# Reading an antibody interface on a helical target: a DUF4404 domain-containing protein

The target is a DUF4404 domain-containing protein from Thalassospira, and the binder is an antibody Fv with a heavy chain (HC) and a light chain (LC), each numbered sequentially.

Target sequence: MSNLDELIRAAKASFIEIDAAYQSADINEKLVMAETRNKAADQLITLQAKRLIQNASVITDADIAEMKNLKDRIDDAAQIQTALLQFVGLLVKFVG

Starting design, HC then LC: VH: QVQLQQSGAELVRPGTSVKISCKASGYTVTSYEIGWVKQRPGHGLEWIGDIIMGLGLVNYNEKFKGKATLTADTSSSTAYMQLSSLTSEDSAVYFCATDMLRPKYWGQGTTLTVSS VL: DIQMTQSSSSFSVSLGDRTTITCKASEDIGKLVAWFQQKPGNAPRLLISGASRLETGVPSRFSGSGSGKDYTLSITSLQTEDVATYYCQQFVFDEETFGGGTKLEIK

Everything below is computed, not measured: the structures are models, and each change in binding reflects how a structure prediction model scores that variant's interface.

## CDR-H1 and CDR-L1

Problem: The first step joins two substitutions, HC T30K/LC L32H. In the starting design, HC T30 in CDR-H1 hydrogen-bonds to target D42, while LC L32 in CDR-L1 lies against target R9, K12 and A13. What happens when one gains a positive charge and the other becomes an imidazole?

Solution: The pair is predicted to be strongly deleterious, so the starting design remains the best design so far. The model no longer places either new side chain reliably, so there are no new contacts to read. One likely factor is that histidine, more polar than leucine, suits the apolar contact with A13 less well.

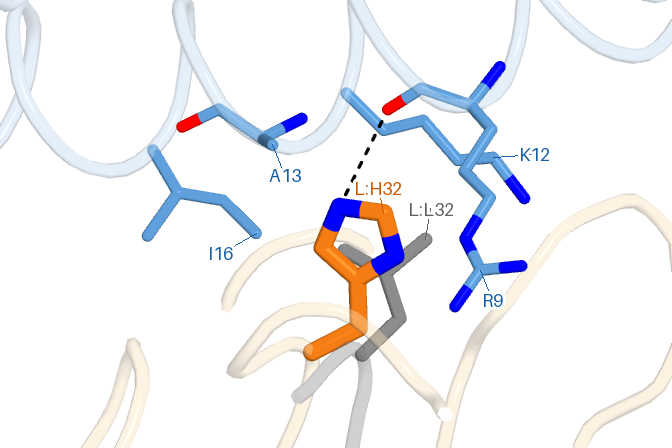
LC L32H, with the old side chain in gray, the new one in orange and target residues R9, K12, A13 and I16 in blue. The close-ups each come from a single predicted structure, whose polar contacts are dashed; the text counts only contacts that most of the models share.

Problem: Now take LC L32Q/F93L. L32 has the contacts just described. F93, in CDR-L3, touches target D5, I8, R9 and R51, and its backbone hydrogen-bonds to K12. Can an amide and a smaller apolar side chain take over?

Solution: This step is predicted to impair binding, and neither substitution is kept. Q32 hydrogen-bonds to the backbone of R9 and touches K12 and I16, but A13 is lost. L93 keeps D5, I8 and the backbone bond, without R9 or R51. On the heavy chain, T30 and S31 lose their bonds to D42, and M100 leaves I45. A polar amide in leucine's place may be part of the cost, though the two changes can't be separated.

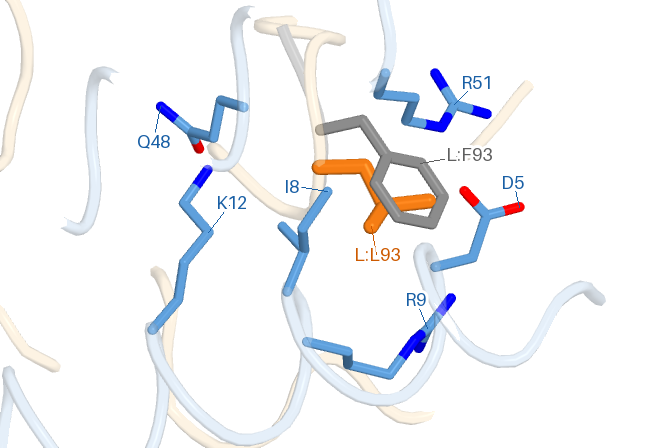
LC F93L, drawn with target residues D5, I8, R9, K12, Q48 and R51.

Problem: HC T30I/LC I29K removes the threonine hydroxyl that bonds to D42 and puts a lysine in CDR-L1, where I29 makes only slight contact with target R9. How does the interface respond?

Solution: Predicted affinity is much lower, and the best design so far is unchanged. Neither new residue has a placement that can be trusted. Lysine and R9 are both positively charged, so repulsion is a reasonable suspicion.

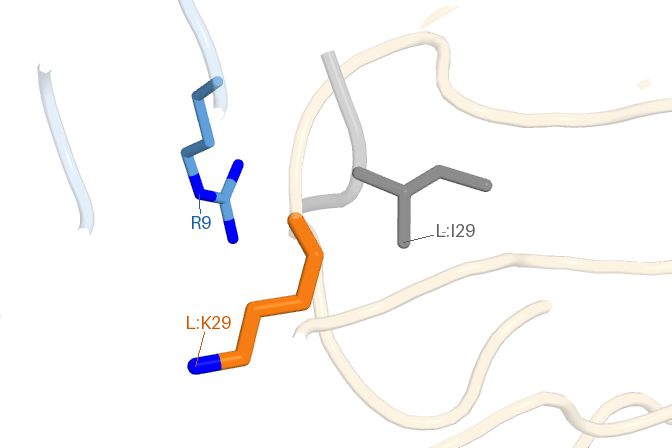
LC I29K laid onto the pose of the earlier design, with target residue R9.

## CDR-H2 and the light-chain loops

Problem: HC I52L/LC R53K makes two conservative substitutions. I52, in CDR-H2, sits against target I45 and A49. R53, in CDR-L2, forms a salt bridge with target E17 and touches A20. Does the exact side chain matter if its character is preserved?

Solution: The pair is predicted to be neutral, and it is not carried forward. L52 still meets I45 but not A49, while K53 keeps both the salt bridge and the A20 contact. The likely reason is that greasy replaces greasy and positive replaces positive.

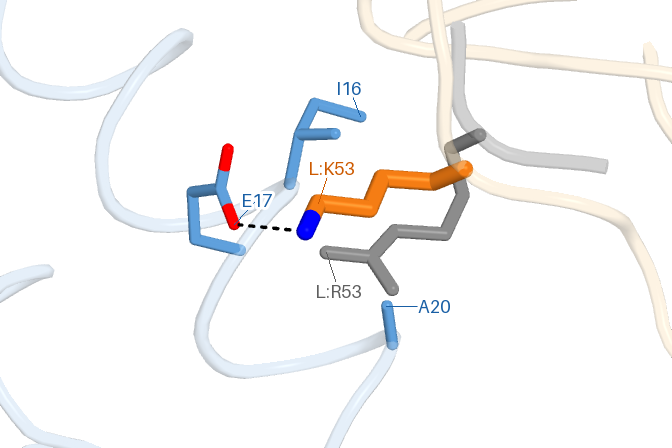
LC R53K, drawn with target residues I16, E17 and A20.

Problem: Return to CDR-L1 with a single substitution, LC I29Y. The isoleucine only grazes R9. Is there something to gain from a large aromatic ring?

Solution: No: the change is predicted to be strongly deleterious, and I29 stays. The model gives no dependable position for Y29. Since this substitution stands alone, the loss belongs to it, and tyrosine's extra bulk may be hard to accommodate.

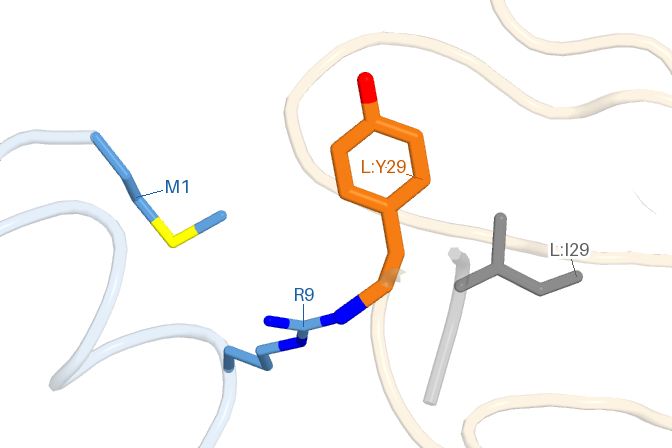
LC I29Y, drawn with target residues M1 and R9.

Problem: LC D94L changes the far end of CDR-L3. D94 forms a salt bridge with target R51 and rests against Q48. What does the interface do when that charge is replaced by a greasy side chain?

Solution: Predicted affinity is higher, and D94L becomes part of the best design so far. L94 touches Q48 and L52. The salt bridge is gone, as are the HC E33 hydrogen bond to Q48 and the F93 contact with R9. Apolar contact with L52 probably suits this spot better than the charge pair did.

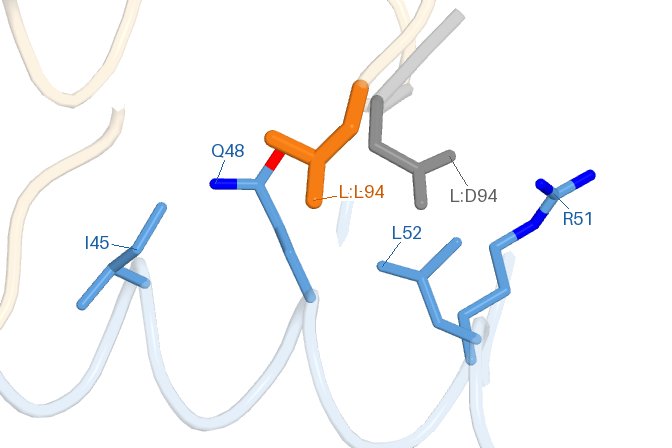
LC D94L, drawn with target residues I45, Q48, R51 and L52.

## CDR-H1, CDR-H2 and the light chain

Problem: With L94 in place, consider HC Y32H/L57I. Y32, in CDR-H1, has a slight contact with target I45, and L57, in CDR-H2, lies against A49 and I53. Do a smaller ring and a reshaped aliphatic chain change much?

Solution: The step is predicted to be neutral, and the best design so far stays as it was. H32 has no lasting contact with the target. I57 meets L52 and I53, exchanging one apolar neighbor for another, which may be why so little changes. T28 and V29 do lose their contacts with N38.

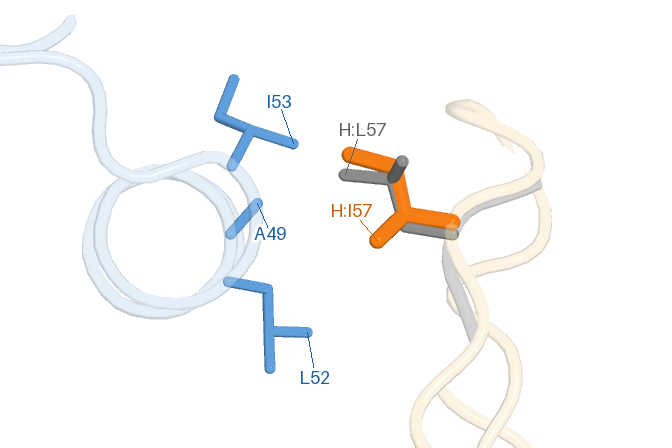
HC L57I, drawn with target residues A49, L52 and I53.

Problem: LC G30R/F93Y adds a charge in CDR-L1 and a hydroxyl in CDR-L3. G30 only brushes R9. F93 touches D5, I8 and R51, and its backbone bonds to K12. Do more polar groups mean better binding?

Solution: Not here: the pair is predicted to impair binding and is set aside. On paper the contacts look richer. R30 forms a salt bridge with target E6, and Y93 keeps its earlier contacts while adding a hydrogen bond to R9. However, R30 also comes close to K68, another positive charge, and that repulsion may offset some of the gain.

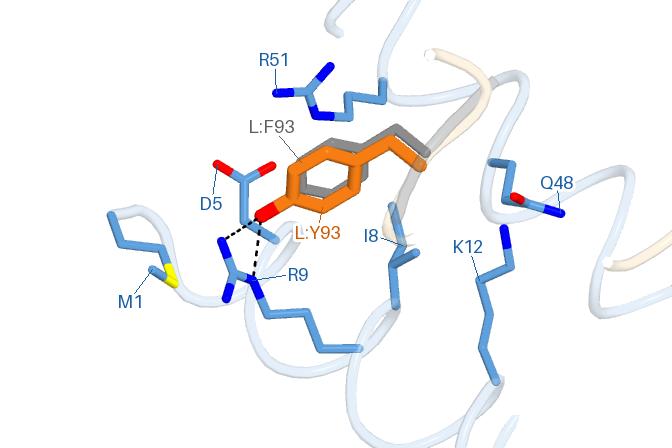
LC F93Y, drawn with target residues M1, D5, I8, R9, K12, Q48 and R51.

Problem: LC I29A/L32I trims one CDR-L1 side chain and reshapes another. I29 has its slight contact with R9, and L32 covers R9, K12 and A13. Will the loop tolerate such mild changes?

Solution: Predicted affinity is lower, and both original residues remain. A29 still grazes R9, while I32 keeps R9 and K12 but loses A13. Two salt bridges appear, HC R102 with D19 and LC D28 with R9. Against them, HC I52 leaves I45, M100 leaves A41 and L101 leaves I16. Lost apolar contact is a plausible cause.

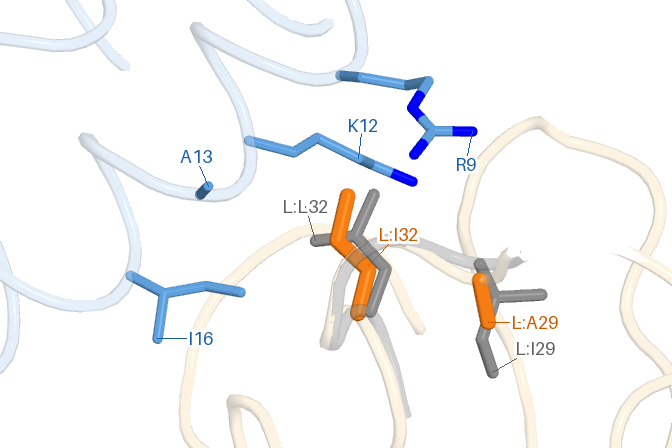
LC I29A and L32I, drawn with target residues R9, K12, A13 and I16.

## CDR-H2 and CDR-H3

Problem: HC L55E/M100A shortens a CDR-H3 side chain and charges a CDR-H2 one. L55 barely reaches target A49, and M100 rests against A41. How much do these greasy groups contribute?

Solution: The step is predicted to be deleterious, so neither change is kept. Neither E55 nor A100 holds a lasting contact with the target. R102 gains a salt bridge with D19, but S31 loses its backbone bond to D42. Alanine is probably too short to replace methionine's contact, although the share due to L55E is unknown.

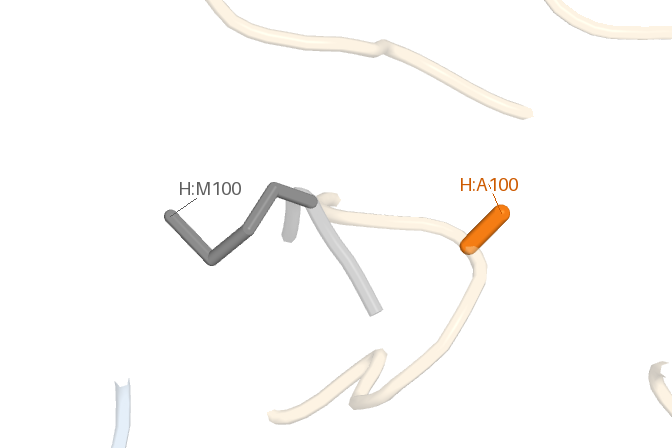
HC M100A, with the old binder laid onto the new pose and no target residue close enough to be drawn.

Problem: HC M100Y tests the same position alone. If methionine touches A41, what would a large aromatic side chain with a hydroxyl do?

Solution: It is predicted to be neutral, and M100 stays. Y100 touches R37, A41 and I45, more of the target than methionine does. The ring's size may explain the wider contact, but the contacts don't show why this brings no benefit.

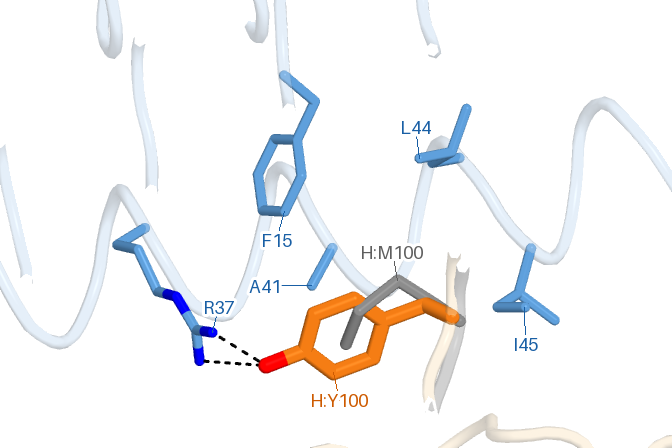
HC M100Y, drawn with target residues F15, R37, A41, L44 and I45.

## CDR-H1 and CDR-L3

Problem: HC E33P/LC F93S replaces a charged residue with a rigid, apolar one and a large ring with a small hydroxyl. E33 has only slight contact with I45, whereas F93 touches D5, I8 and R51 and bonds to K12 through its backbone. Can the interface afford to lose that ring?

Solution: Together the changes are predicted to be beneficial, and both enter the best design so far. P33 rests against I45, while S93 retains only a faint contact with K12. Y32 gains a hydrogen bond to R37 and L94 reaches A49, though T28, V29 and T30 lose their contacts with N38 and D42. An apolar residue facing I45 is a likely help, but the pair can't be split.

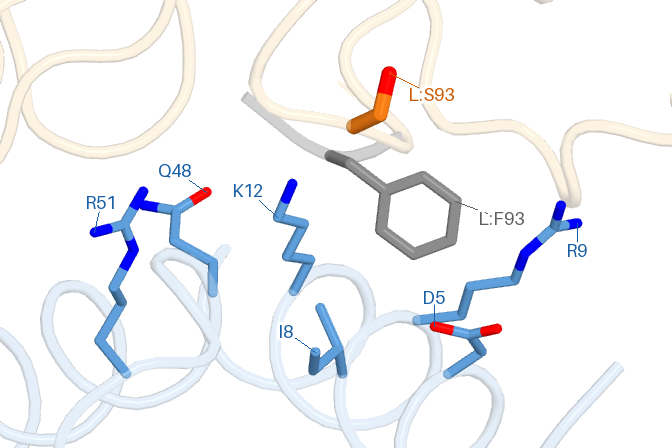
LC F93S, drawn with target residues D5, I8, R9, K12, Q48 and R51.

Problem: HC Y27E/Y32H changes two tyrosines in CDR-H1. Y27 has no lasting contact with the target, and Y32 hydrogen-bonds to R37 and touches I45. What can a negative charge and a smaller ring offer?

Solution: The pair is predicted to improve binding, and both substitutions are carried forward. E27 forms a salt bridge with target K30 and touches I27, and H32 keeps the bond to R37. L101 gains F15 but loses L44, and D99 now lies near D19, a like charge. The new salt bridge is the plainest candidate for the gain, though Y32H may contribute.

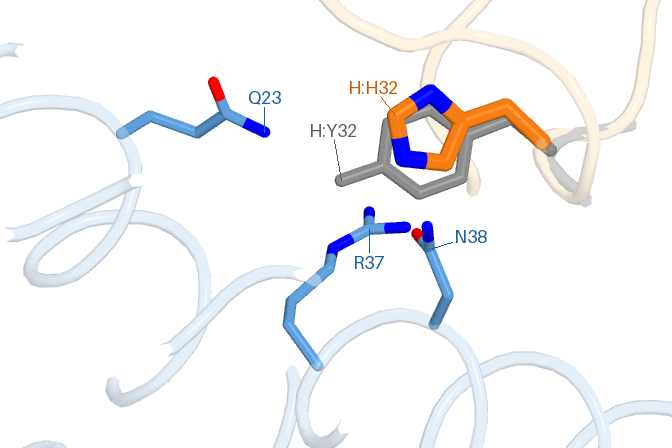
HC Y32H, with the old binder laid onto the new pose and target residues Q23, R37 and N38.

## CDR-H3 and the light chain

Problem: In this design HC M100 reaches F15, A41, L44 and I45, while LC S93 only grazes Q48. What follows from HC M100F/LC S93G?

Solution: The step is predicted to be strongly deleterious, and the best design so far holds. F100 touches the same four residues, so its own contacts don't explain the loss. The whole pose shifts, however, and the E27 salt bridge with K30 and the H32 bond to R37 both disappear. Phenylalanine's rigid ring may fit less easily than flexible methionine.

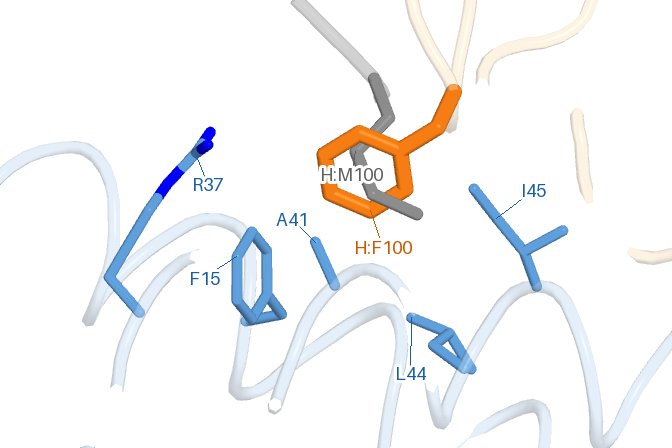
HC M100F, drawn with target residues F15, R37, A41, L44 and I45.

Problem: HC M100N/LC F91L puts a polar side chain where M100 meets those four residues. F91, in CDR-L3, bonds to K12 through its backbone. Which contacts survive?

Solution: Predicted affinity is much lower, and neither change is kept. N100 makes only faint contact with I45 and Q48, while L91 preserves the backbone bond. A short, polar asparagine is a poor match for an apolar patch, which probably accounts for some of the loss.

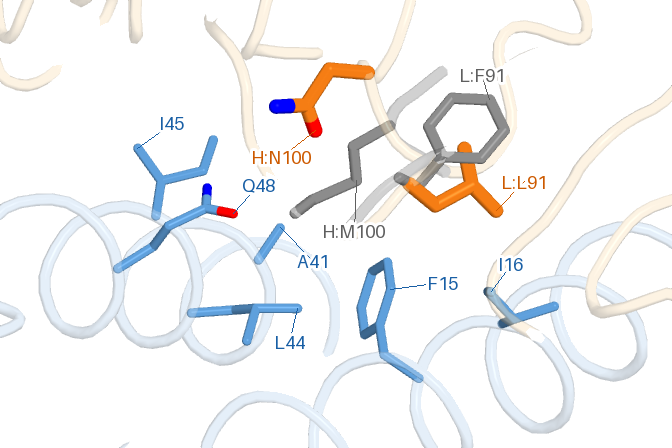
HC M100N and LC F91L, drawn with target residues F15, I16, A41, L44, I45 and Q48.

Problem: HC L101V/LC D28V shortens a CDR-H3 side chain that lies against K12, F15 and I16, and removes a charge from CDR-L1, where D28 bonds to R9 through its backbone. Is valine enough at both places?

Solution: The pair is predicted to impair binding severely, and it is rejected. V101 touches K12, I16 and L44 but misses F15, and V28 keeps the backbone bond. E27 and H32 again lose their partners K30 and R37. Valine's smaller size may leave F15 uncovered.

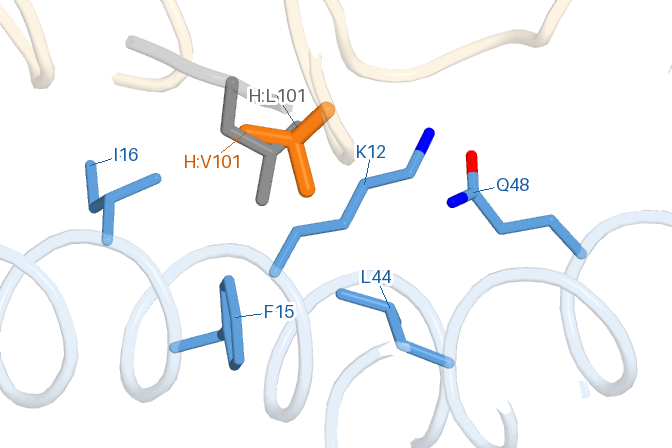
HC L101V, drawn with target residues K12, F15, I16, L44 and Q48.

## The best design and what this target wants

The overall best design carries HC Y27E/Y32H/E33P and LC F93S/D94L, and its predicted affinity is far higher than that of the starting design.

Final design, HC then LC: VH: QVQLQQSGAELVRPGTSVKISCKASGETVTSHPIGWVKQRPGHGLEWIGDIIMGLGLVNYNEKFKGKATLTADTSSSTAYMQLSSLTSEDSAVYFCATDMLRPKYWGQGTTLTVSS VL: DIQMTQSSSSFSVSLGDRTTITCKASEDIGKLVAWFQQKPGNAPRLLISGASRLETGVPSRFSGSGSGKDYTLSITSLQTEDVATYYCQQFVSLEETFGGGTKLEIK

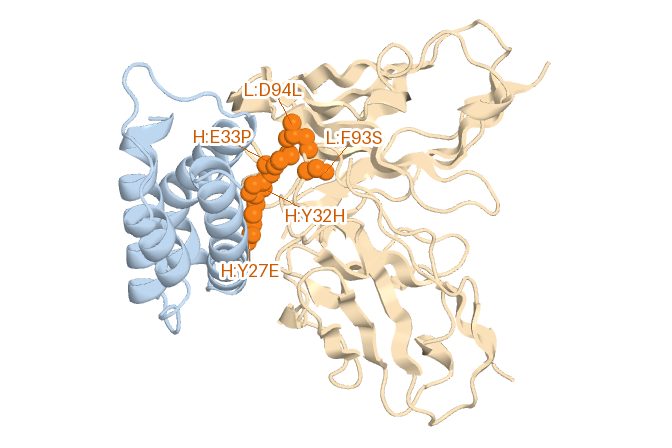
The whole final complex, with the target in pale blue, the binder in pale orange and the side chains that differ from the start as orange spheres.

The predictions favor a greasy center framed by well-placed charges. HC M100 and L101 cover target F15, I16, A41, L44 and I45. At 100, a side chain should be apolar and long enough to reach: alanine and asparagine each appear in losing pairs, tyrosine alone is neutral in an earlier background, and phenylalanine fails alongside another change. Leucine looks preferable to valine at 101, with the same doubt about its partner.

In CDR-H1, the model favors a negative charge at 27 facing K30, histidine at 32 near R37 and proline at 33 against I45. These arrived in pairs, so their separate values are unknown. Y32H was neutral in its earlier pairing.

On the light chain, L32 is best left as leucine, since every pair that changed it lost. At 29, avoid tyrosine and probably lysine. Position 53 needs a positive charge for E17, and lysine seems an acceptable substitute for arginine. Leucine at 94 is the clearest single gain, even at the price of a salt bridge. The large ring at 93 appears dispensable, at least alongside HC E33P.

Above all, a new contact is not a benefit by itself: several steps gained hydrogen bonds or salt bridges and still lost predicted affinity.